Side-chain swaps in a minibinder against NADH-quinone oxidoreductase subunit E

The target is NADH-quinone oxidoreductase subunit E from Gammaproteobacteria.

Target sequence: MTTALQLTGHRDQLFNQVIRQQLDSWISKYPPGQSQSAVIPALHILQDSHDGWLSEGLMRALADYLEIPAISVFEVATFYTMFELKPVGKHKISVCTNISCLLCGSEEIANHLQKRLGIGFGQTTADGKFTLKEVECLGACVGAPMLLLDRQYHEHLTPDKVDALLGEVK

Starting binder: GEIEELKKALRRLQREYREVKRSKDLSPKVKRQKLAKIRKHMKLLKDFLENFDDDDESSREILRSILRFIRSFR

This is the structural model for those sequences.
Amino acid sequence: MTTALQLTGHRDQLFNQVIRQQLDSWISKYPPGQSQSAVIPALHILQDSHDGWLSEGLMRALADYLEIPAISVFEVATFYTMFELKPVGKHKISVCTNISCLLCGSEEIANHLQKRLGIGFGQTTADGKFTLKEVECLGACVGAPMLLLDRQYHEHLTPDKVDALLGEVK
Amino acid sequence: GEIEELKKALRRLQREYREVKRSKDLSPKVKRQKLAKIRKHMKLLKDFLENFDDDDESSREILRSILRFIRSFR
Repeated sequence: MTTALQLTGHRDQLFNQVIRQQLDSWISKYPPGQSQSAVIPALHILQDSHDGWLSEGLMRALADYLEIPAISVFEVATFYTMFELKPVGKHKISVCTNISCLLCGSEEIANHLQKRLGIGFGQTTADGKFTLKEVECLGACVGAPMLLLDRQYHEHLTPDKVDALLGEVK
Repeated sequence: GEIEELKKALRRLQREYREVKRSKDLSPKVKRQKLAKIRKHMKLLKDFLENFDDDDESSREILRSILRFIRSFR
């Protein structure tokens, strides 16, 4: 009993019951011994529940939970760029700066965001509220100028629309 | 739609696998490493797609995250 309780103590701090239920739901979709198939959903769940990023400790705990080598989790987390491996602000703003998007006015929006937030790409505002990211493509230039705020696309932006959007975010 | 876009990405990975497998320019060690990596990611994406539940918001959110990643490699 003591050993079992000691072994689960750290995991209980990182994986509450709701998180474990979500992880088990995905793991149960696969045959026994194939829990590694759930790595992408699992990392997504953990990132969303842990301030938007994945610490080394969290990834090691996941590897232990899935009963796979830690390197197997690290490889996936580093390969898929939607996983954040360093602390991020409460909200992530991604702006397309591809040449096609620039031709549609994305440079004005990118410059406006940097001025308004007081930060550059890859930086987080001093209050920890926003992280500004530069990306090469958000899927379609037809909606440019556009940005991705957390998981929502915002299209046909103007500086005024950007200001309104930023004002609505807590 | 979004599922078809993921299926297209899987077909591109399958083509890349065959190209690496038949390459004469790669050392056996590098070839083995590249093939193993492609196989791992094809399996992860196939397994996600096979158990995708359109009625589950979590499944849809994860799919959208994967597609945003795939689109960044255009």

None of these binders has been made or assayed, so every structure and binding effect is a prediction.

1. The first variant swaps arginine 68 to tryptophan in helix 3 of the starting binder, our initial reference. The arginine lies against the target's Leu148 and Tyr153. If this swap is made, the binder is predicted to bind about equally well. Trp68 keeps Tyr153 and trades Leu148 for the target's Arg151, apparently an even exchange, and the reference stays.

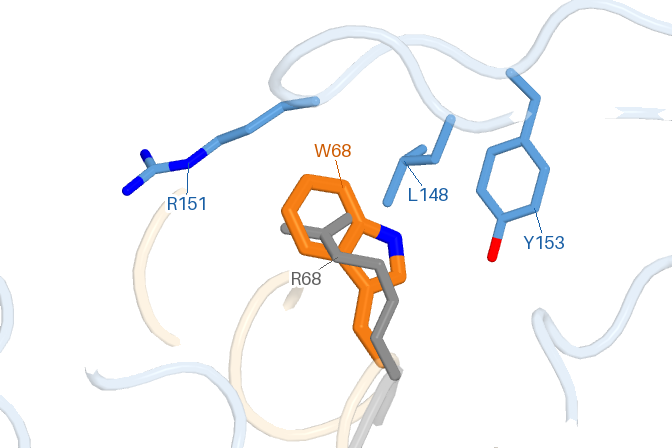
Arginine 68 to tryptophan, with the old side chain gray, the new one orange, and target residues Leu148, Arg151 and Tyr153 blue. These views use one predicted model apiece and draw its polar contacts as dashes; the text goes by what most predictions agree on, which may be fewer bonds.

2. Next come arginine 68 to methionine, arginine 71 to phenylalanine and arginine 74 to serine. One turn beyond Arg68, Arg71 grazes the target's Cys137, Gly139 and Tyr153, while the terminal Arg74 has no lasting partner. As a result of these swaps, predicted affinity roughly holds. Met68 keeps the arginine's partners and adds target Val135, and Phe71 meets target Leu138. The three positive charges seem dispensable, but the swaps are not kept.

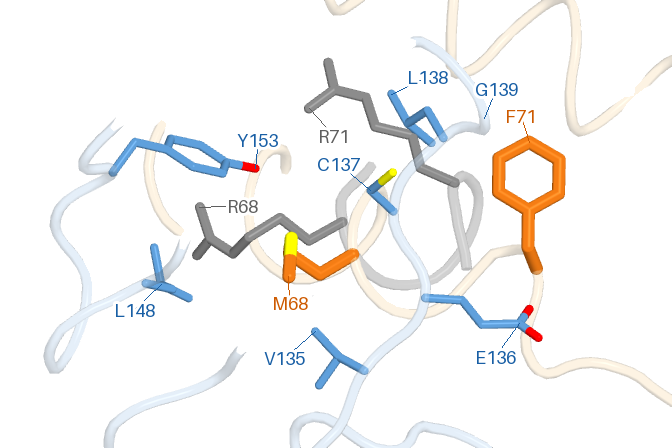
Arginine 68 to methionine and arginine 71 to phenylalanine, near target Val135, Leu138, Leu148 and Tyr153.

3. This variant combines phenylalanine 48 to valine, arginine 68 to tyrosine and arginine 71 to methionine. Phe48, in helix 2, rests on the target's Trp26, and both arginines lie by its Tyr153. Following these swaps, the binder is expected to bind far less tightly, and it cannot be placed reliably on the target. Since positions 68 and 71 accept other replacements, I suspect the missing Phe48 ring, though that swap is not isolated.

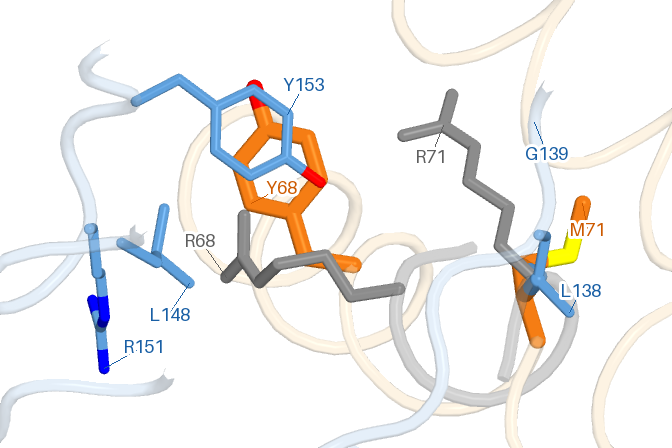
Arginine 68 to tyrosine and arginine 71 to methionine, with target Leu138, Leu148, Arg151 and Tyr153.

4. Helix 3 now takes serine 65 to methionine, isoleucine 66 to tyrosine and phenylalanine 69 to valine. Ser65 hydrogen-bonds to the target's His44, Ile66 touches its Ile40, and Phe69 covers its stretch from Phe79 to Met82. In the prediction, the combination likely disfavors complex formation by a wide margin. No dependable binding geometry emerges. Crowding at 65 and 66 or a cavity at 69 could each be responsible.

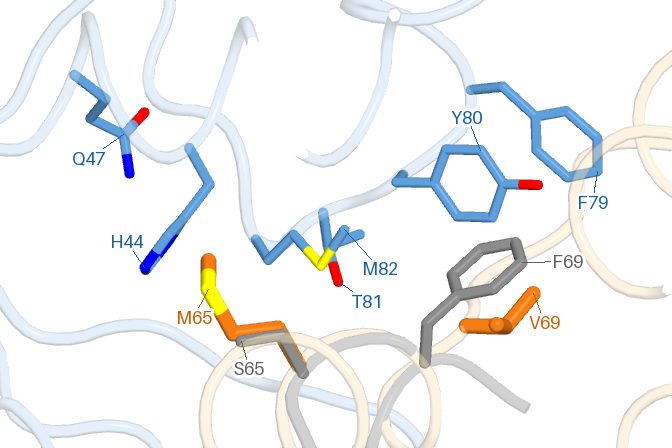
Phenylalanine 69 to valine and serine 65 to methionine, with target His44, Gln47 and Phe79 through Met82.

5. Phenylalanine 69 to leucine, on its own, replaces the ring over the target's Phe79, Tyr80, Thr81 and Met82. After this swap, the computed affinity is lower. Leu69 loses Met82 but keeps the others, and the binder's Ser72 and Phe73 pick up target Glu136 and Phe79, respectively. Presumably a smaller, branched side chain covers this surface less well than a flat ring.

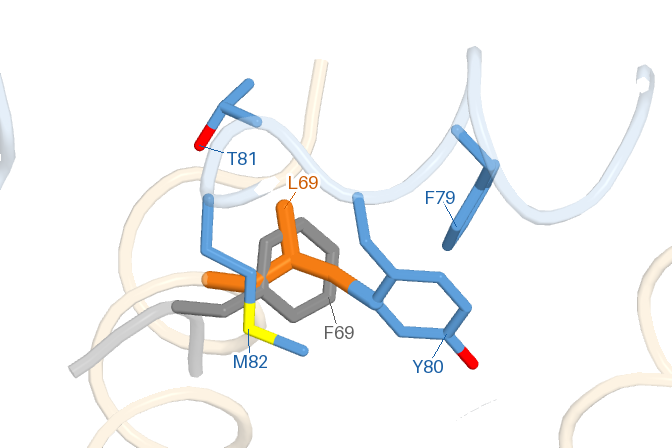
Phenylalanine 69 to leucine, beside target Phe79, Tyr80, Thr81 and Met82.

6. Here the swaps are leucine 45 to phenylalanine, arginine 68 to aspartate and arginine 74 to glutamine. Leu45, in helix 2, only brushes the target's Ile40 and Tyr80, Arg68 lies on its Leu148 and Tyr153, and Arg74 makes no steady contact. If these swaps are made, the binder is predicted to bind far worse. Without a trustworthy model of the complex, the cause remains open. Phe45 may crowd the helices, or the short, charged Asp68 may suit a largely nonpolar patch poorly.

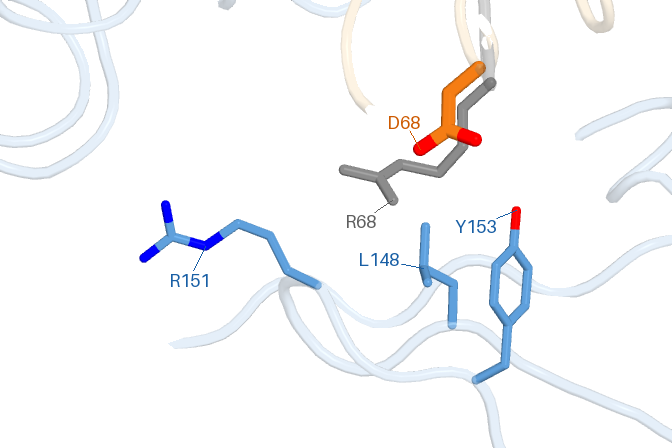
Arginine 68 to aspartate, with the variant overlaid on the reference's pose near target Leu148, Arg151 and Tyr153.

7. Asparagine 51 to tryptophan enlarges a helix 2 residue that touches the target's Lys29. As a result, predicted affinity decreases. Yet Trp51 retains Lys29, hydrogen-bonds to its backbone and reaches target Tyr30, so the contacts do not explain the loss.

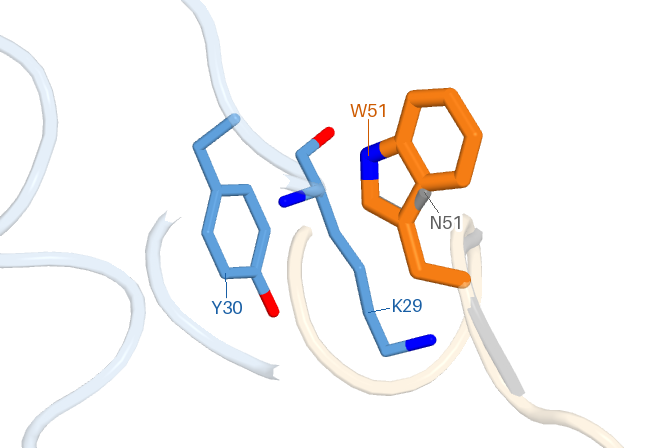
Asparagine 51 to tryptophan, next to target Lys29 and Tyr30.

8. Histidine 41 to phenylalanine alters a helix 2 residue that sits against the target's Phe79 and Tyr80 and hydrogen-bonds to the latter. Following this swap, the binder is expected to bind about as tightly as the reference. Phe41 gives up the bond, keeps both aromatic neighbors and adds target Met82, so nonpolar packing may offset the polar loss. The starting design remains the reference.

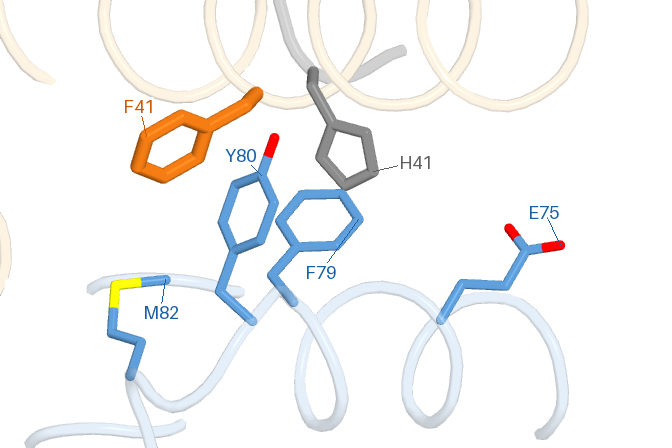
Histidine 41 to phenylalanine, among target Glu75, Phe79, Tyr80 and Met82.

9. Serine 58 to phenylalanine changes a helix 3 residue that scarcely reaches the target's Trp26. According to the model, this swap likely favors complex formation. Phe58 settles against target His44 and Ile45, although the binder's Ile66 loses touch with target Ile40. The ring probably buries a piece of helix surface that serine is too small to cover. This variant becomes the reference.

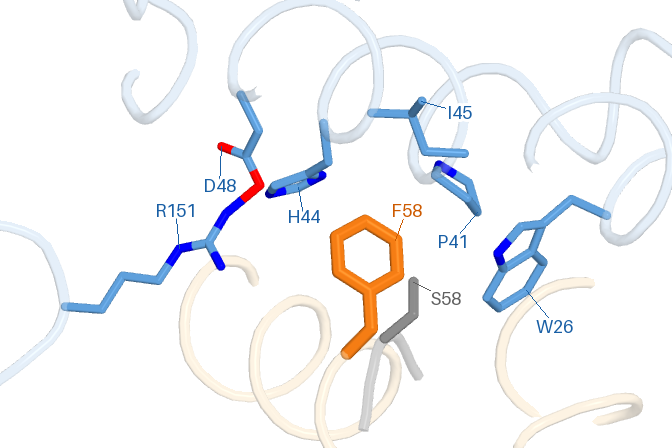
Serine 58 to phenylalanine, with target Trp26, Pro41, His44 and Ile45.

10. Aspartate 47 to serine shortens a helix 2 residue that contacts the target's Tyr30 and Ser37, hydrogen-bonding to Tyr30 through its backbone and to Ser37 through its side chain. After the swap, the predicted affinity is lower. Ser47 preserves the Tyr30 interactions but loses Ser37 entirely, which suggests that the carboxylate's reach to that hydroxyl matters.

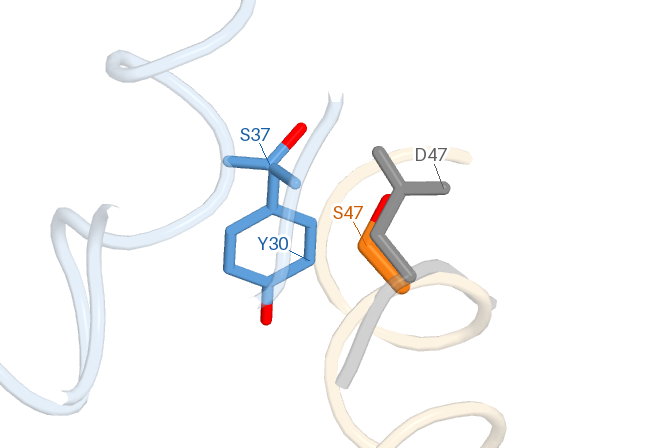
Aspartate 47 to serine, beside target Tyr30 and Ser37.

11. This variant joins lysine 40 to tyrosine, asparagine 51 to valine and glutamate 61 to arginine. In helix 2, Lys40 forms a salt bridge with target Glu75 and a hydrogen bond to the backbone of target Ser72, while Asn51 touches target Lys29. In helix 3, Glu61 lies against target Arg151. If these swaps are made, the binder is predicted to bind better, and all are carried into the new reference. Tyr40 keeps the backbone bond and lies across the target's Ser72, Glu75 and Val76, and Val51 nestles among its Trp26, Lys29 and Tyr30. Arg61 pairs with target Asp48, despite the like charge of Arg151 nearby. The binder's His41 also shifts from target Tyr80 to Glu75, and its Lys43 gains a hydrogen bond to target Gln34. Broader packing and the new salt bridge may both help, but no single swap can take the credit.

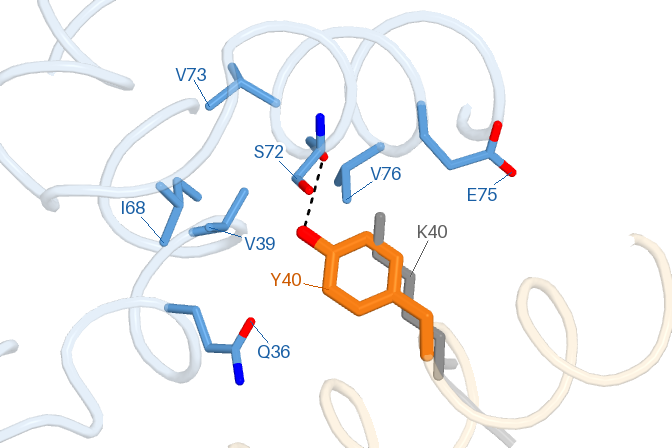
Lysine 40 to tyrosine, with target residues including Ser72, Glu75 and Val76.

12. Now come leucine 45 to methionine, phenylalanine 69 to glutamate and serine 72 to arginine. Leu45 skims target Ile40 and Tyr80, Phe69 covers target Phe79 through Thr81, and the binder's Ser72, in helix 3, touches target Glu136. As a result of these swaps, computed affinity roughly holds, and the reference stays. Met45 and Arg72 make only glancing contact. Glu69 leans on Tyr80 and hydrogen-bonds to Thr81, while the binder's Phe73 takes up Phe79, perhaps compensating for the lost ring.

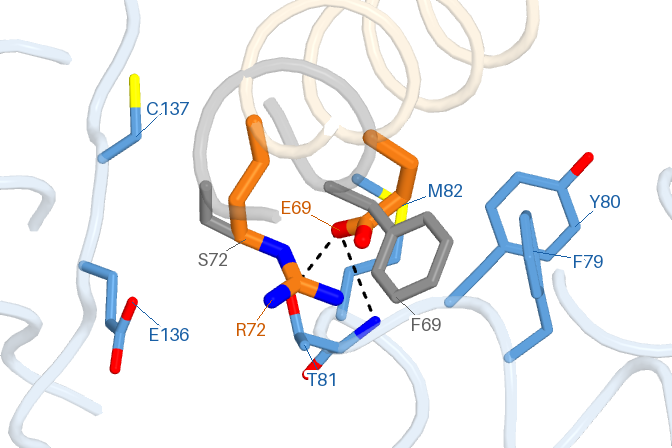
Phenylalanine 69 to glutamate and serine 72 to arginine, near target Phe79 through Met82 and Glu136.

13. Serine 72 to arginine is then tried alone, at the binder position touching target Glu136. Following this swap, the binder is expected to bind about as tightly as the reference, which is retained. Arg72 lies against Glu136 without forming a salt bridge, which may be why the opposite charge brings no clear gain.

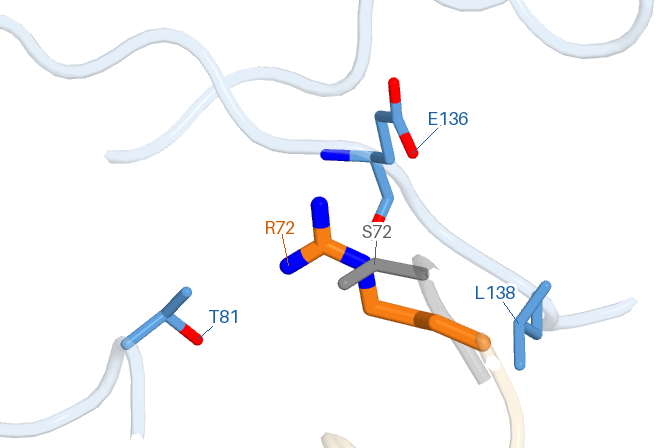
Serine 72 to arginine, with target Thr81, Glu136 and Leu138.

14. The swaps here are aspartate 47 to tyrosine, arginine 61 to phenylalanine and phenylalanine 69 to leucine. Asp47 bonds to the target's Tyr30 and Ser37, Arg61 pairs with its Asp48, and Phe69 covers its Phe79 through Thr81. As modelled, the combination likely disfavors complex formation. Tyr47 still touches both partners but loses the hydrogen bonds, Phe61 meets target Leu148 and Arg151 but forfeits the salt bridge, and Leu69 keeps the ring's neighbors. The lost polar bonds may contribute, although leucine alone already carries a predicted cost in variant 5.

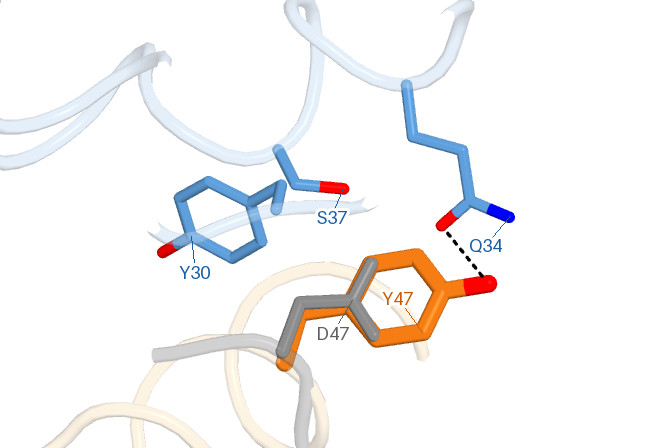
Aspartate 47 to tyrosine, beside target Tyr30, Gln34 and Ser37.

15. Phenylalanine 69 to glutamate, by itself, replaces the ring on target Phe79, Tyr80 and Thr81 with a carboxylate. After this swap, the predicted affinity is about the same, and the reference stands. Glu69 hydrogen-bonds to the Thr81 side chain and the backbone of target Thr81 and Met82, and the binder's Phe73 again meets Phe79. These bonds, which leucine cannot make, plausibly repay the lost packing, though leucine alone is tested on an earlier reference.

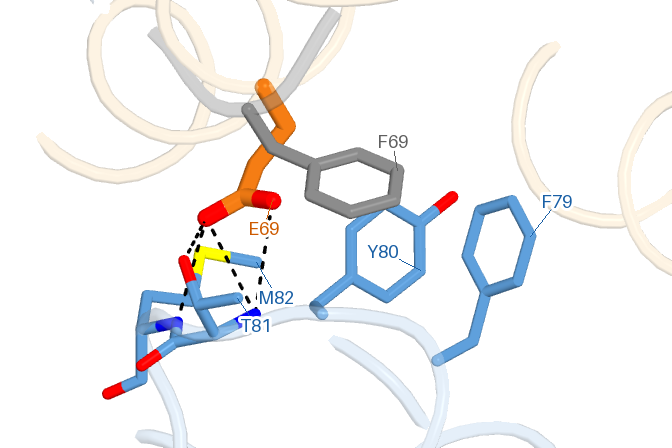
Phenylalanine 69 to glutamate, against target Phe79, Tyr80, Thr81 and Met82.

The best design overall is variant 11, predicted to bind far better than the start, with a confidently modelled interface. It carries lysine 40 to tyrosine, asparagine 51 to valine, serine 58 to phenylalanine and glutamate 61 to arginine.

Final binder: GEIEELKKALRRLQREYREVKRSKDLSPKVKRQKLAKIRYHMKLLKDFLEVFDDDDEFSRRILRSILRFIRSFR

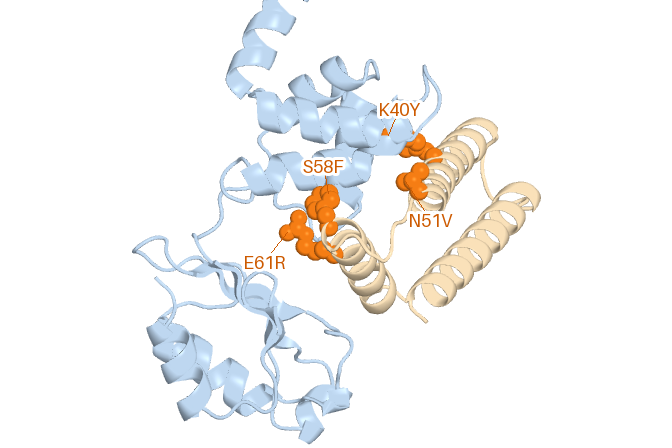
The final complex, with the target pale blue, the binder pale orange, and side chains that differ from the start as orange spheres.

The predictions favor a binder that covers the target's Trp26, Pro41, His44 and Ile45 with nonpolar side chains at positions 48, 58 and 62. Phe58 is the only gain traced to a single swap, while Tyr40, Val51 and Arg61 are favored as a set. Position 47 does best with aspartate bonded to target Ser37, and position 69 takes either phenylalanine for packing or glutamate for hydrogen bonds to the target's Thr81 loop. Binder positions 41, 68, 71, 72 and 74 tolerate some swaps without benefit.

The predictions argue against serine at 47, tryptophan at 51 and leucine at 69. Shrinking Phe48, enlarging 45 to a ring, adding bulk at 65 and 66, and placing tyrosine at 47, aspartate at 68 or valine at 69 also deserve caution, though that evidence comes only from combined swaps.